Minibinder variants against a Streptomyces anti-sigma factor antagonist

The target is an anti-sigma factor antagonist from Streptomyces, possibly a single domain of it. The site is the edge of a β-strand, together with the neighboring sheet surface, helices and loops.

Target sequence: MCADVSGFGLWDRAVEATTVLELFGEIDIEAQLVLGPAVQRIIDREAPEVVVDLRPVTFMDAGGLRLLGEVQDGVAARGGTLRLVRGTRGVMRLFRLTGLDSAFVVLDRLPPTLADGDHELALPGGP

Starting minibinder, 87 residues: MTFLFKQGPVLVEIDDISDDTIEVDIYVDGVLRKTANIPVSELDPNRPTTVEADVTDKGRRLRAELYAVKKKDGRPYVKEVRLVPLN

In silico complex, binder last:
Amino acid sequence: MCADVSGFGLWDRAVEATTVLELFGEIDIEAQLVLGPAVQRIIDREAPEVVVDLRPVTFMDAGGLRLLGEVQDGVAARGGTLRLVRGTRGVMRLFRLTGLDSAFVVLDRLPPTLADGDHELALPGGP
Amino acid sequence: MTFLFKQGPVLVEIDDISDDTIEVDIYVDGVLRKTANIPVSELDPNRPTTVEADVTDKGRRLRAELYAVKKKDGRPYVKEVRLVPLN
């Protein structure tokens, strides 16, 4: 175990007509309160097709689910769709236990077209 | 692009404020302690960009290590921030 101290955050990027929103760390009630305003700004400003990547999430509870509900509501208000990239077993168990596993469209992996742009794979522009 | 990272009392917010500049804001306990404007040209995929801030008025300091890359489209992306106490 390294000297990691628990934390949380988000990172957004635009890929063509899709907004990819990565959540990471412990996504609980504090994360909902801290990240919520930024999520709303991102949804209001960016492409209305949104994918939330849950793979970097290490823990989630009811606060995290409320944050995802806020994302879904914001996306729907923009006429878009929300998809989630499947997170850890623990995170997905939370969805099942709360009956929310059918409330979201869950992808098994991030579609390759939405992957973080990797110029190292691009010929001839790679490093 | 928006990147937010909270660890304990520290919140780091990073935004691209222009095509060639990112702004890093470091808050501690809700108080803005540091704003730094960093040219995208200075981002290095092989080492972190650092920003230092006072944690309190008691002389404690921290360093934020930003692991960022410049994509082929010229836009910056921050992959990770690590917070390192300096004292």
């Amino acid at each position: 175990m390294c000297a990691d101290v628990s934390g949380f955050g988000l990172w957004d990027r635009a890929v063509e007509a899709t907004t990819v929103l990565e959540l990471f760390g412990e996504i609980d009630i504090e994360a909902q309160l801290v990240l919520g305003p930024a999520v709303q700004r991102i949804i209001d400003r960016e492409a209305p097709e949104v994918v939330v990547d849950l793979r970097p999430v290490t823990f989630m509870d009811a606060g995290g689910l409320r944050l995802l509900g806020e994302v879904q509501d914001g996306v729907a208000a923009r006429g878009g769709t929300l998809r989630l990239v499947r997170g850890t077993r623990g995170v997905m168990r939370l969805f099942r236990l709360t009956g929310l596993d059918s409330a979201f469209v869950v992808l098994d992996r991030l579609p390759p077209t939405l992957a973080d742009g990797d110029h190292e794979l691009a010929l001839p522009g790679g490093p | 692009m928006t990147f937010l990272f909270k660890q304990g009392p520290v919140l780091v917010e990073i935004d691209d404020i222009s095509d060639d500049t990112i702004e890093v804001d470091i808050y501690v306990d809700g108080v803005l302690r540091k704003t730094a404007n960093i040219p995208v040209s200075e981002l290095d995929p092989n080492r972190p960009t650092t920003v230092e801030a006072d944690v309190t008025d008691k002389g404690r300091r921290l360093r934020a290590e930003l692991y960022a890359v410049k994509k082929k489209d010229g836009r910056p992306y921050v992959k990770e921030v690590r917070l390192v106490p300096l004292n």

All structures and binding outcomes here are computed predictions, and none comes from an experiment.

The binder's first strand pairs with the target's edge: binder Thr2, Leu4 and Lys6 form backbone hydrogen bonds with target Asp12, Leu10 and Phe8, respectively. Between them, binder Phe3 and Phe5 lie against target Phe24. Each variant is made by editing the parent sequence, the best binder up to that point.

With Lys6→Phe, predicted binding is weaker. The lysine touches target Phe8 and Val34 and forms a salt bridge with target Glu30. Phenylalanine keeps the backbone pairing and packing and also reaches target Leu35, but the salt bridge disappears and the binder shifts. The added nonpolar contact apparently cannot replace the charge pair.

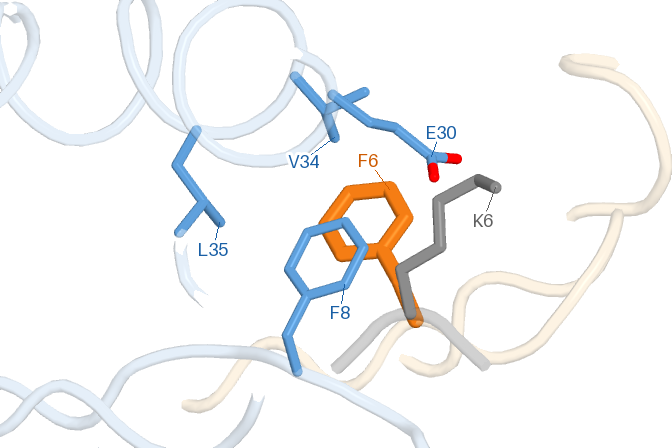
Lys6→Phe, with the old side chain in gray, the new one in orange, and target Phe8, Glu30, Val34 and Leu35 in blue. Here and below, any dashes link polar atoms that lie close in one sampled model; the description keeps to bonds found in a majority of the models.

Thr2→Ser leaves computed binding about the same. Serine preserves the hydrogen bonds to target Asp12 and adds one to target Arg45. Both residues are small and carry a hydroxyl, so threonine's methyl group seems dispensable. The parent sequence keeps Thr2.

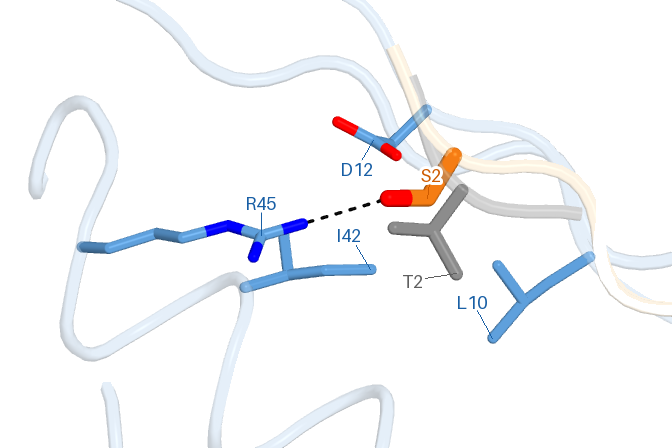
Thr2→Ser beside target Leu10, Asp12, Ile42 and Arg45.

Val78→Ala is favored by the calculation and enters the parent sequence. Neither residue at this seventh-strand position makes lasting contact with the target. Nearby, binder Lys79 now touches target Trp11 and binder Lys72 touches target Asp116, while binder Lys71 loses its salt bridge to that aspartate. The smaller side chain may act indirectly, by letting its neighbors settle differently.

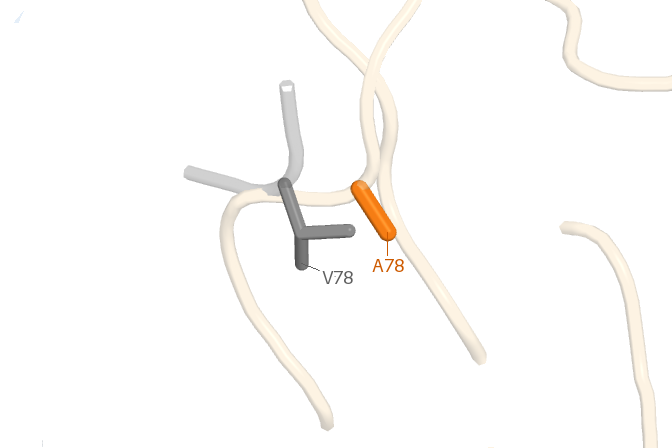
Val78→Ala, with no target residue near enough to draw.

For Thr2→Glu + Lys71→Trp, computed binding goes down. The glutamate forms a salt bridge with target Arg41, but it gives up threonine's hydrogen bond to target Arg45 and puts negative charge beside target Asp12. In the binder's sixth strand, Lys71 only grazes target Asp116, and tryptophan finds no stable partner. Charge repulsion is a plausible cause, though this variant cannot separate the edits.

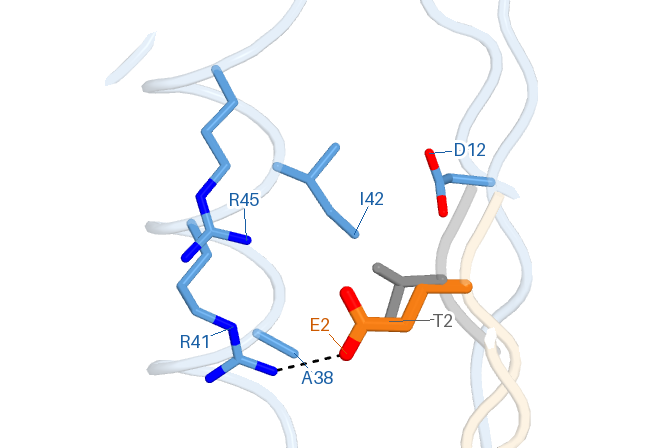
Thr2→Glu among target Asp12, Ala38, Arg41, Ile42 and Arg45.

Lys6→Trp + Lys71→Leu makes predicted binding much weaker. Tryptophan rests against target Phe8 and Val34 without lysine's salt bridge to target Glu30, and the leucine meets target Asp118. The binder moves, losing the salt bridge from its Glu13 to target Arg41 and the packing of its Lys72 and Lys79. This resembles the earlier aromatic replacement of Lys6, although either edit could contribute.

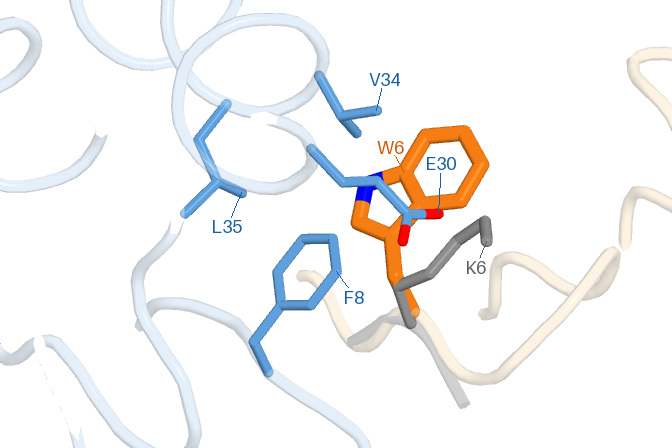
Lys6→Trp with target Phe8, Glu30, Val34 and Leu35.

Leu4→Ser is disfavored by the calculation. Leucine spans a nonpolar patch formed by Leu10 on the target's strand and Leu35 and Ala38 on its helix. Serine maintains the backbone pairing but reaches only target Leu10, and is probably too short and polar to cover the patch.

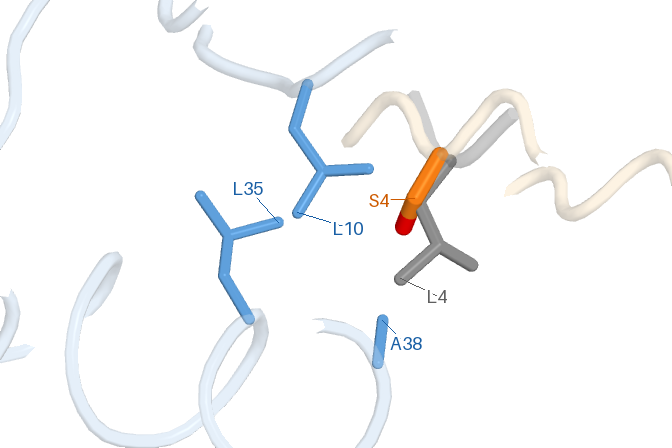
Leu4→Ser facing target Leu10, Leu35 and Ala38.

With Leu4→Ile + Thr56→Asp, predicted binding is stronger, and both edits join the parent sequence. Isoleucine retains contact with target Leu10 and Leu35 but not Ala38. Binder position 56 lies in a loop that does not engage the target before or after the edit. Elsewhere, binder Pro85 comes to rest against target Met1. These contacts do not reveal which edit helps.

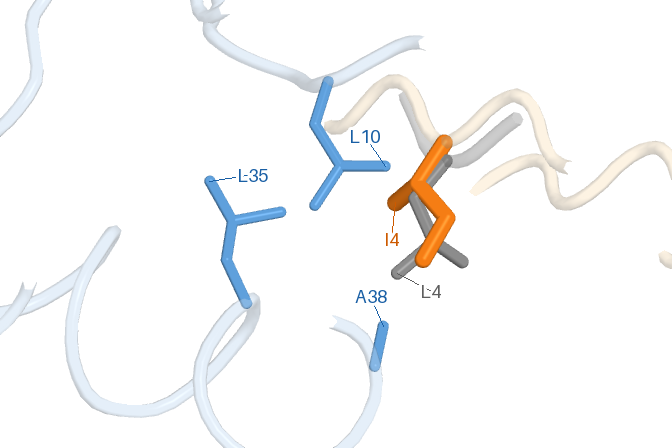
Leu4→Ile facing target Leu10, Leu35 and Ala38.

Phe5→Trp + Gln7→Asn sends computed binding down. Tryptophan lies against target Phe24 as phenylalanine does. Further along the first strand, glutamine touches target Val5 and hydrogen bonds to its backbone, whereas the shorter asparagine merely brushes target Ser6. The binder also shifts. Lost reach at position 7, added bulk at position 5, or both may be responsible.

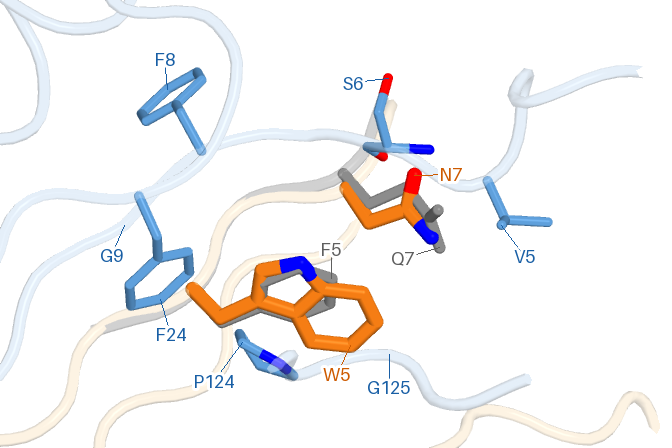
Phe5→Trp + Gln7→Asn with target Val5, Ser6, Phe8, Gly9, Phe24, Pro124 and Gly125.

Phe3→Trp is strongly disfavored by the calculation. Either ring sits against target Trp11 and Phe24, so the contacts do not explain the large drop. One possibility is that the bulkier indole fits poorly against these aromatics while strand pairing holds its backbone in place.

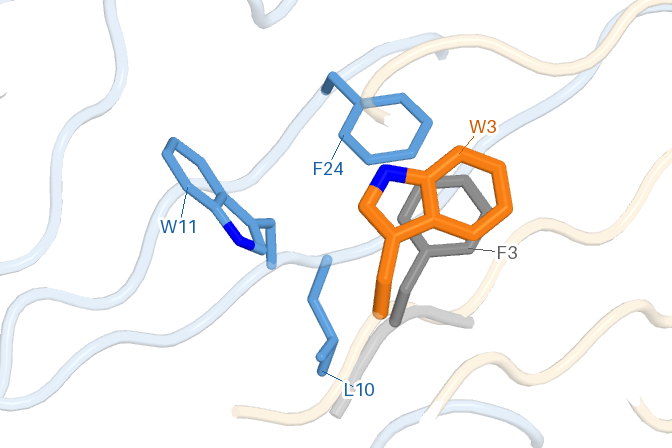
Phe3→Trp beside target Leu10, Trp11 and Phe24.

After Arg47→Asp, predicted binding is essentially unchanged. This loop position has no persistent target contact with either charge. New contacts appear from binder Val69 to target His119 and from binder Lys79 to target Glu120, without evident benefit, and the edit is not kept.

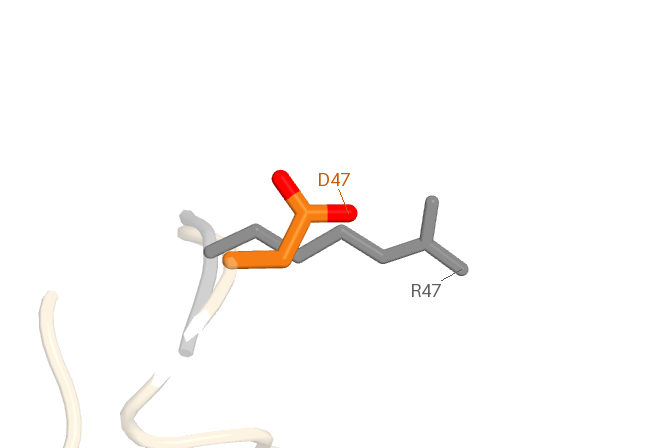
Arg47→Asp, with no target residue close enough to show.

Phe5→Met is about neutral in the calculation. Methionine takes over the ring's contact with target Phe24, suggesting that a flexible nonpolar side chain can serve here as well as an aromatic one. Phe5 stays in the parent sequence.

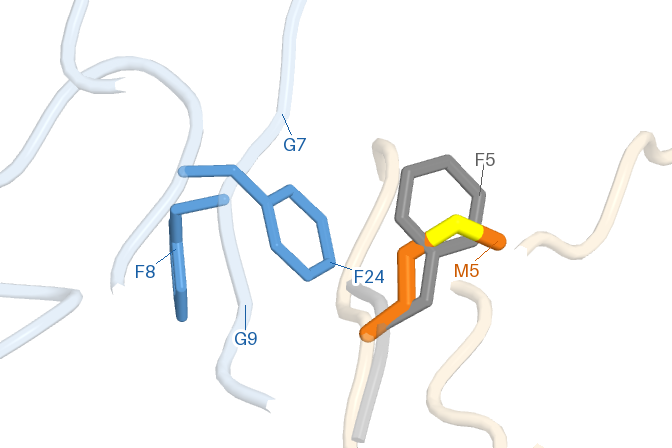
Phe5→Met near target Gly7, Phe8, Gly9 and Phe24.

Lys70→Ile gives weaker predicted binding. Neither side chain at this sixth-strand position holds a target contact. However, binder Lys72 loses its hydrogen bond to the backbone of target Ala115 and its contact with target Asp116, and binder Lys79 loses a salt bridge to target Glu22. The edit may disturb the segment that positions these lysines.

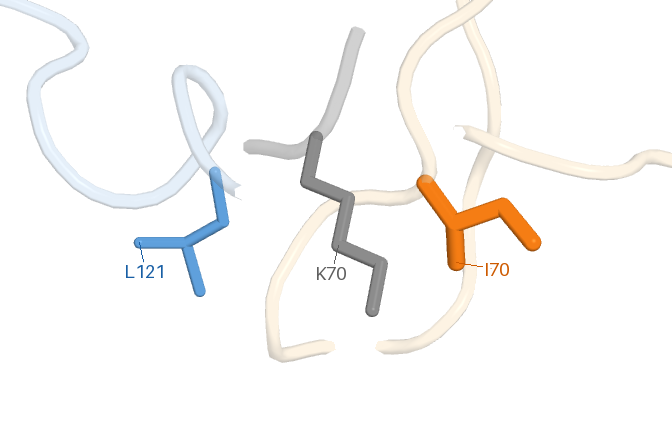
Lys70→Ile with target Leu121.

With Ile4→Leu, computed binding holds about level, and the parent sequence retains Ile4. The two isomers share the backbone pairing and the contacts with target Leu10 and Leu35. Since restoring leucine costs little, the earlier gain may owe more to Thr56→Asp, by a route the contacts do not show.

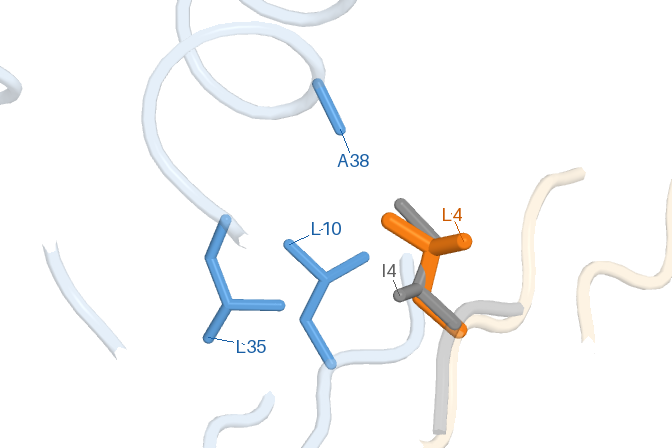
Ile4→Leu facing target Leu10, Leu35 and Ala38.

Thr2→Glu, now on its own, is disfavored by the calculation. Glutamate keeps threonine's backbone hydrogen bonds and forms salt bridges with target Arg41 and Arg45, but it again lies close to the negative charge of target Asp12. Binder Glu13 also loses its bridge to target Arg41. Repulsion and competition for that arginine likely outweigh the new pairs.

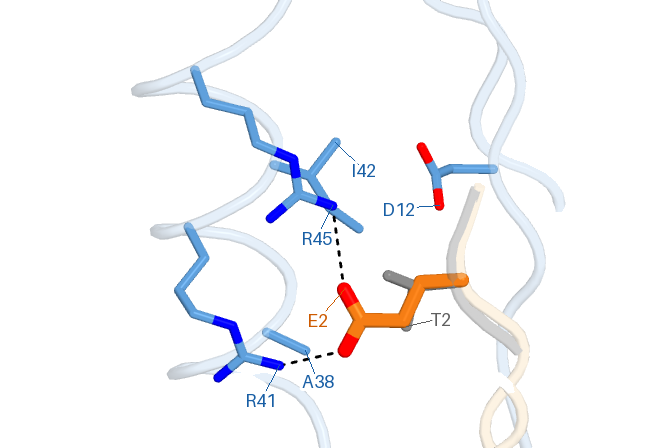
Thr2→Glu with target Asp12, Ala38, Arg41, Ile42 and Arg45.

For Lys6→Met + Pro45→Trp, predicted binding is weaker. Methionine reproduces lysine's packing against target Phe8 and Val34 but cannot pair with target Glu30. At loop position 45, proline makes no steady contact and tryptophan only skims target Leu123. The bridge from binder Lys79 to target Glu22 is also lost. Neither edit is isolated, but the result fits a preference for positive charge at position 6.

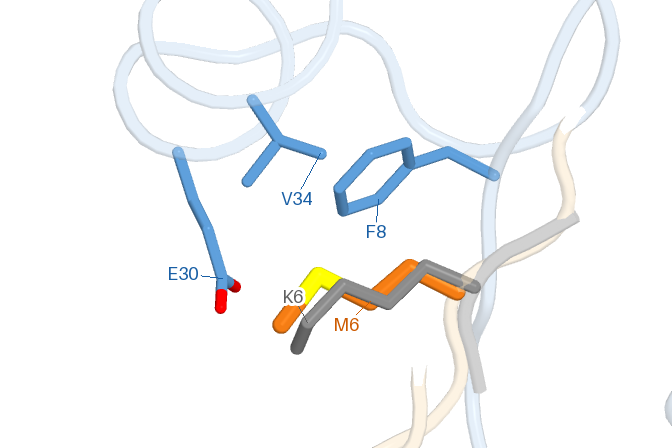
Lys6→Met beside target Phe8, Glu30 and Val34.

Lys71→Arg makes little difference to computed binding and is not carried forward. Arginine turns a glancing contact with target Asp116 into packing and a salt bridge, while binder Pro85 parts from target Met1. A charge pair on a target loop may gain little over leaving both groups in water.

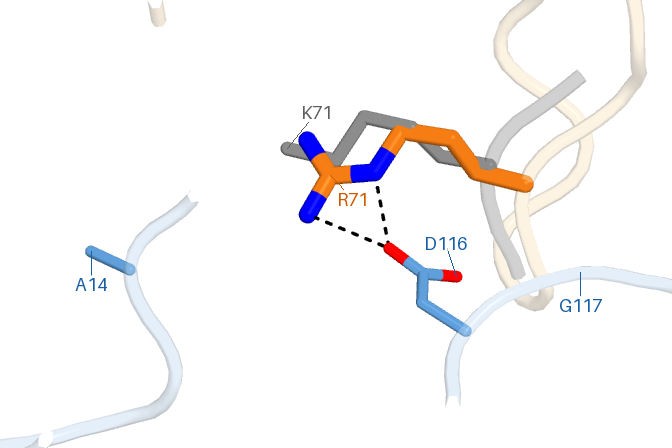
Lys71→Arg near target Ala14, Asp116 and Gly117.

With Ile4→Thr + Asp16→Glu, computed binding goes down. Threonine touches target Leu10 and Leu35 as isoleucine does, and position 16, in the binder's second strand, has no regular partner with either acid. A smaller, more polar residue on the nonpolar patch is a likely cause, as with serine, though a role for Asp16→Glu cannot be excluded.

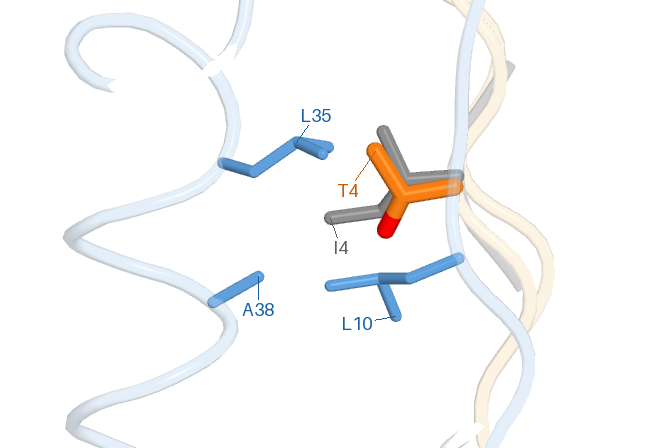
Ile4→Thr facing target Leu10, Leu35 and Ala38.

The best variant overall carries Leu4→Ile + Thr56→Asp + Val78→Ala. Its predicted binding is stronger than that of the starting design, and its interface is modelled with confidence.

Final sequence: MTFIFKQGPVLVEIDDISDDTIEVDIYVDGVLRKTANIPVSELDPNRPTTVEADVDDKGRRLRAELYAVKKKDGRPYAKEVRLVPLN

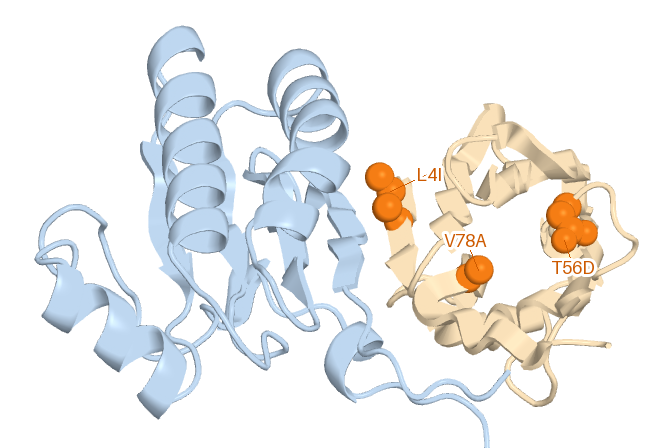
The final complex, with the target in pale blue, the binder in pale orange, and the side chains of binder Ile4, Asp56 and Ala78 as orange spheres.

The predictions favor a binder strand that pairs with target Phe8, Leu10 and Asp12 and matches the surface on either side. On one face, binder position 2 suits threonine or serine, position 4 suits leucine or isoleucine against target Leu10 and Leu35, and position 6 suits lysine, which offers both packing and a charge for target Glu30. On the other face, phenylalanine is preferred at position 3, against target Trp11 and Phe24, while position 5 accepts phenylalanine or methionine.

Around this strand, the best model has binder Gln7, Glu13, Lys72 and Lys79 making polar contacts with target Val5, Arg41, Ala115 and Glu22, respectively, and binder Tyr77 against target Trp11. Without direct contact, binder Ala78, Lys70 and possibly Asp56 are also favored. The predictions argue against glutamate at position 2, tryptophan at 3, small polar residues at 4 and nonpolar replacements at 6, and an extra salt bridge does not by itself ensure stronger computed binding.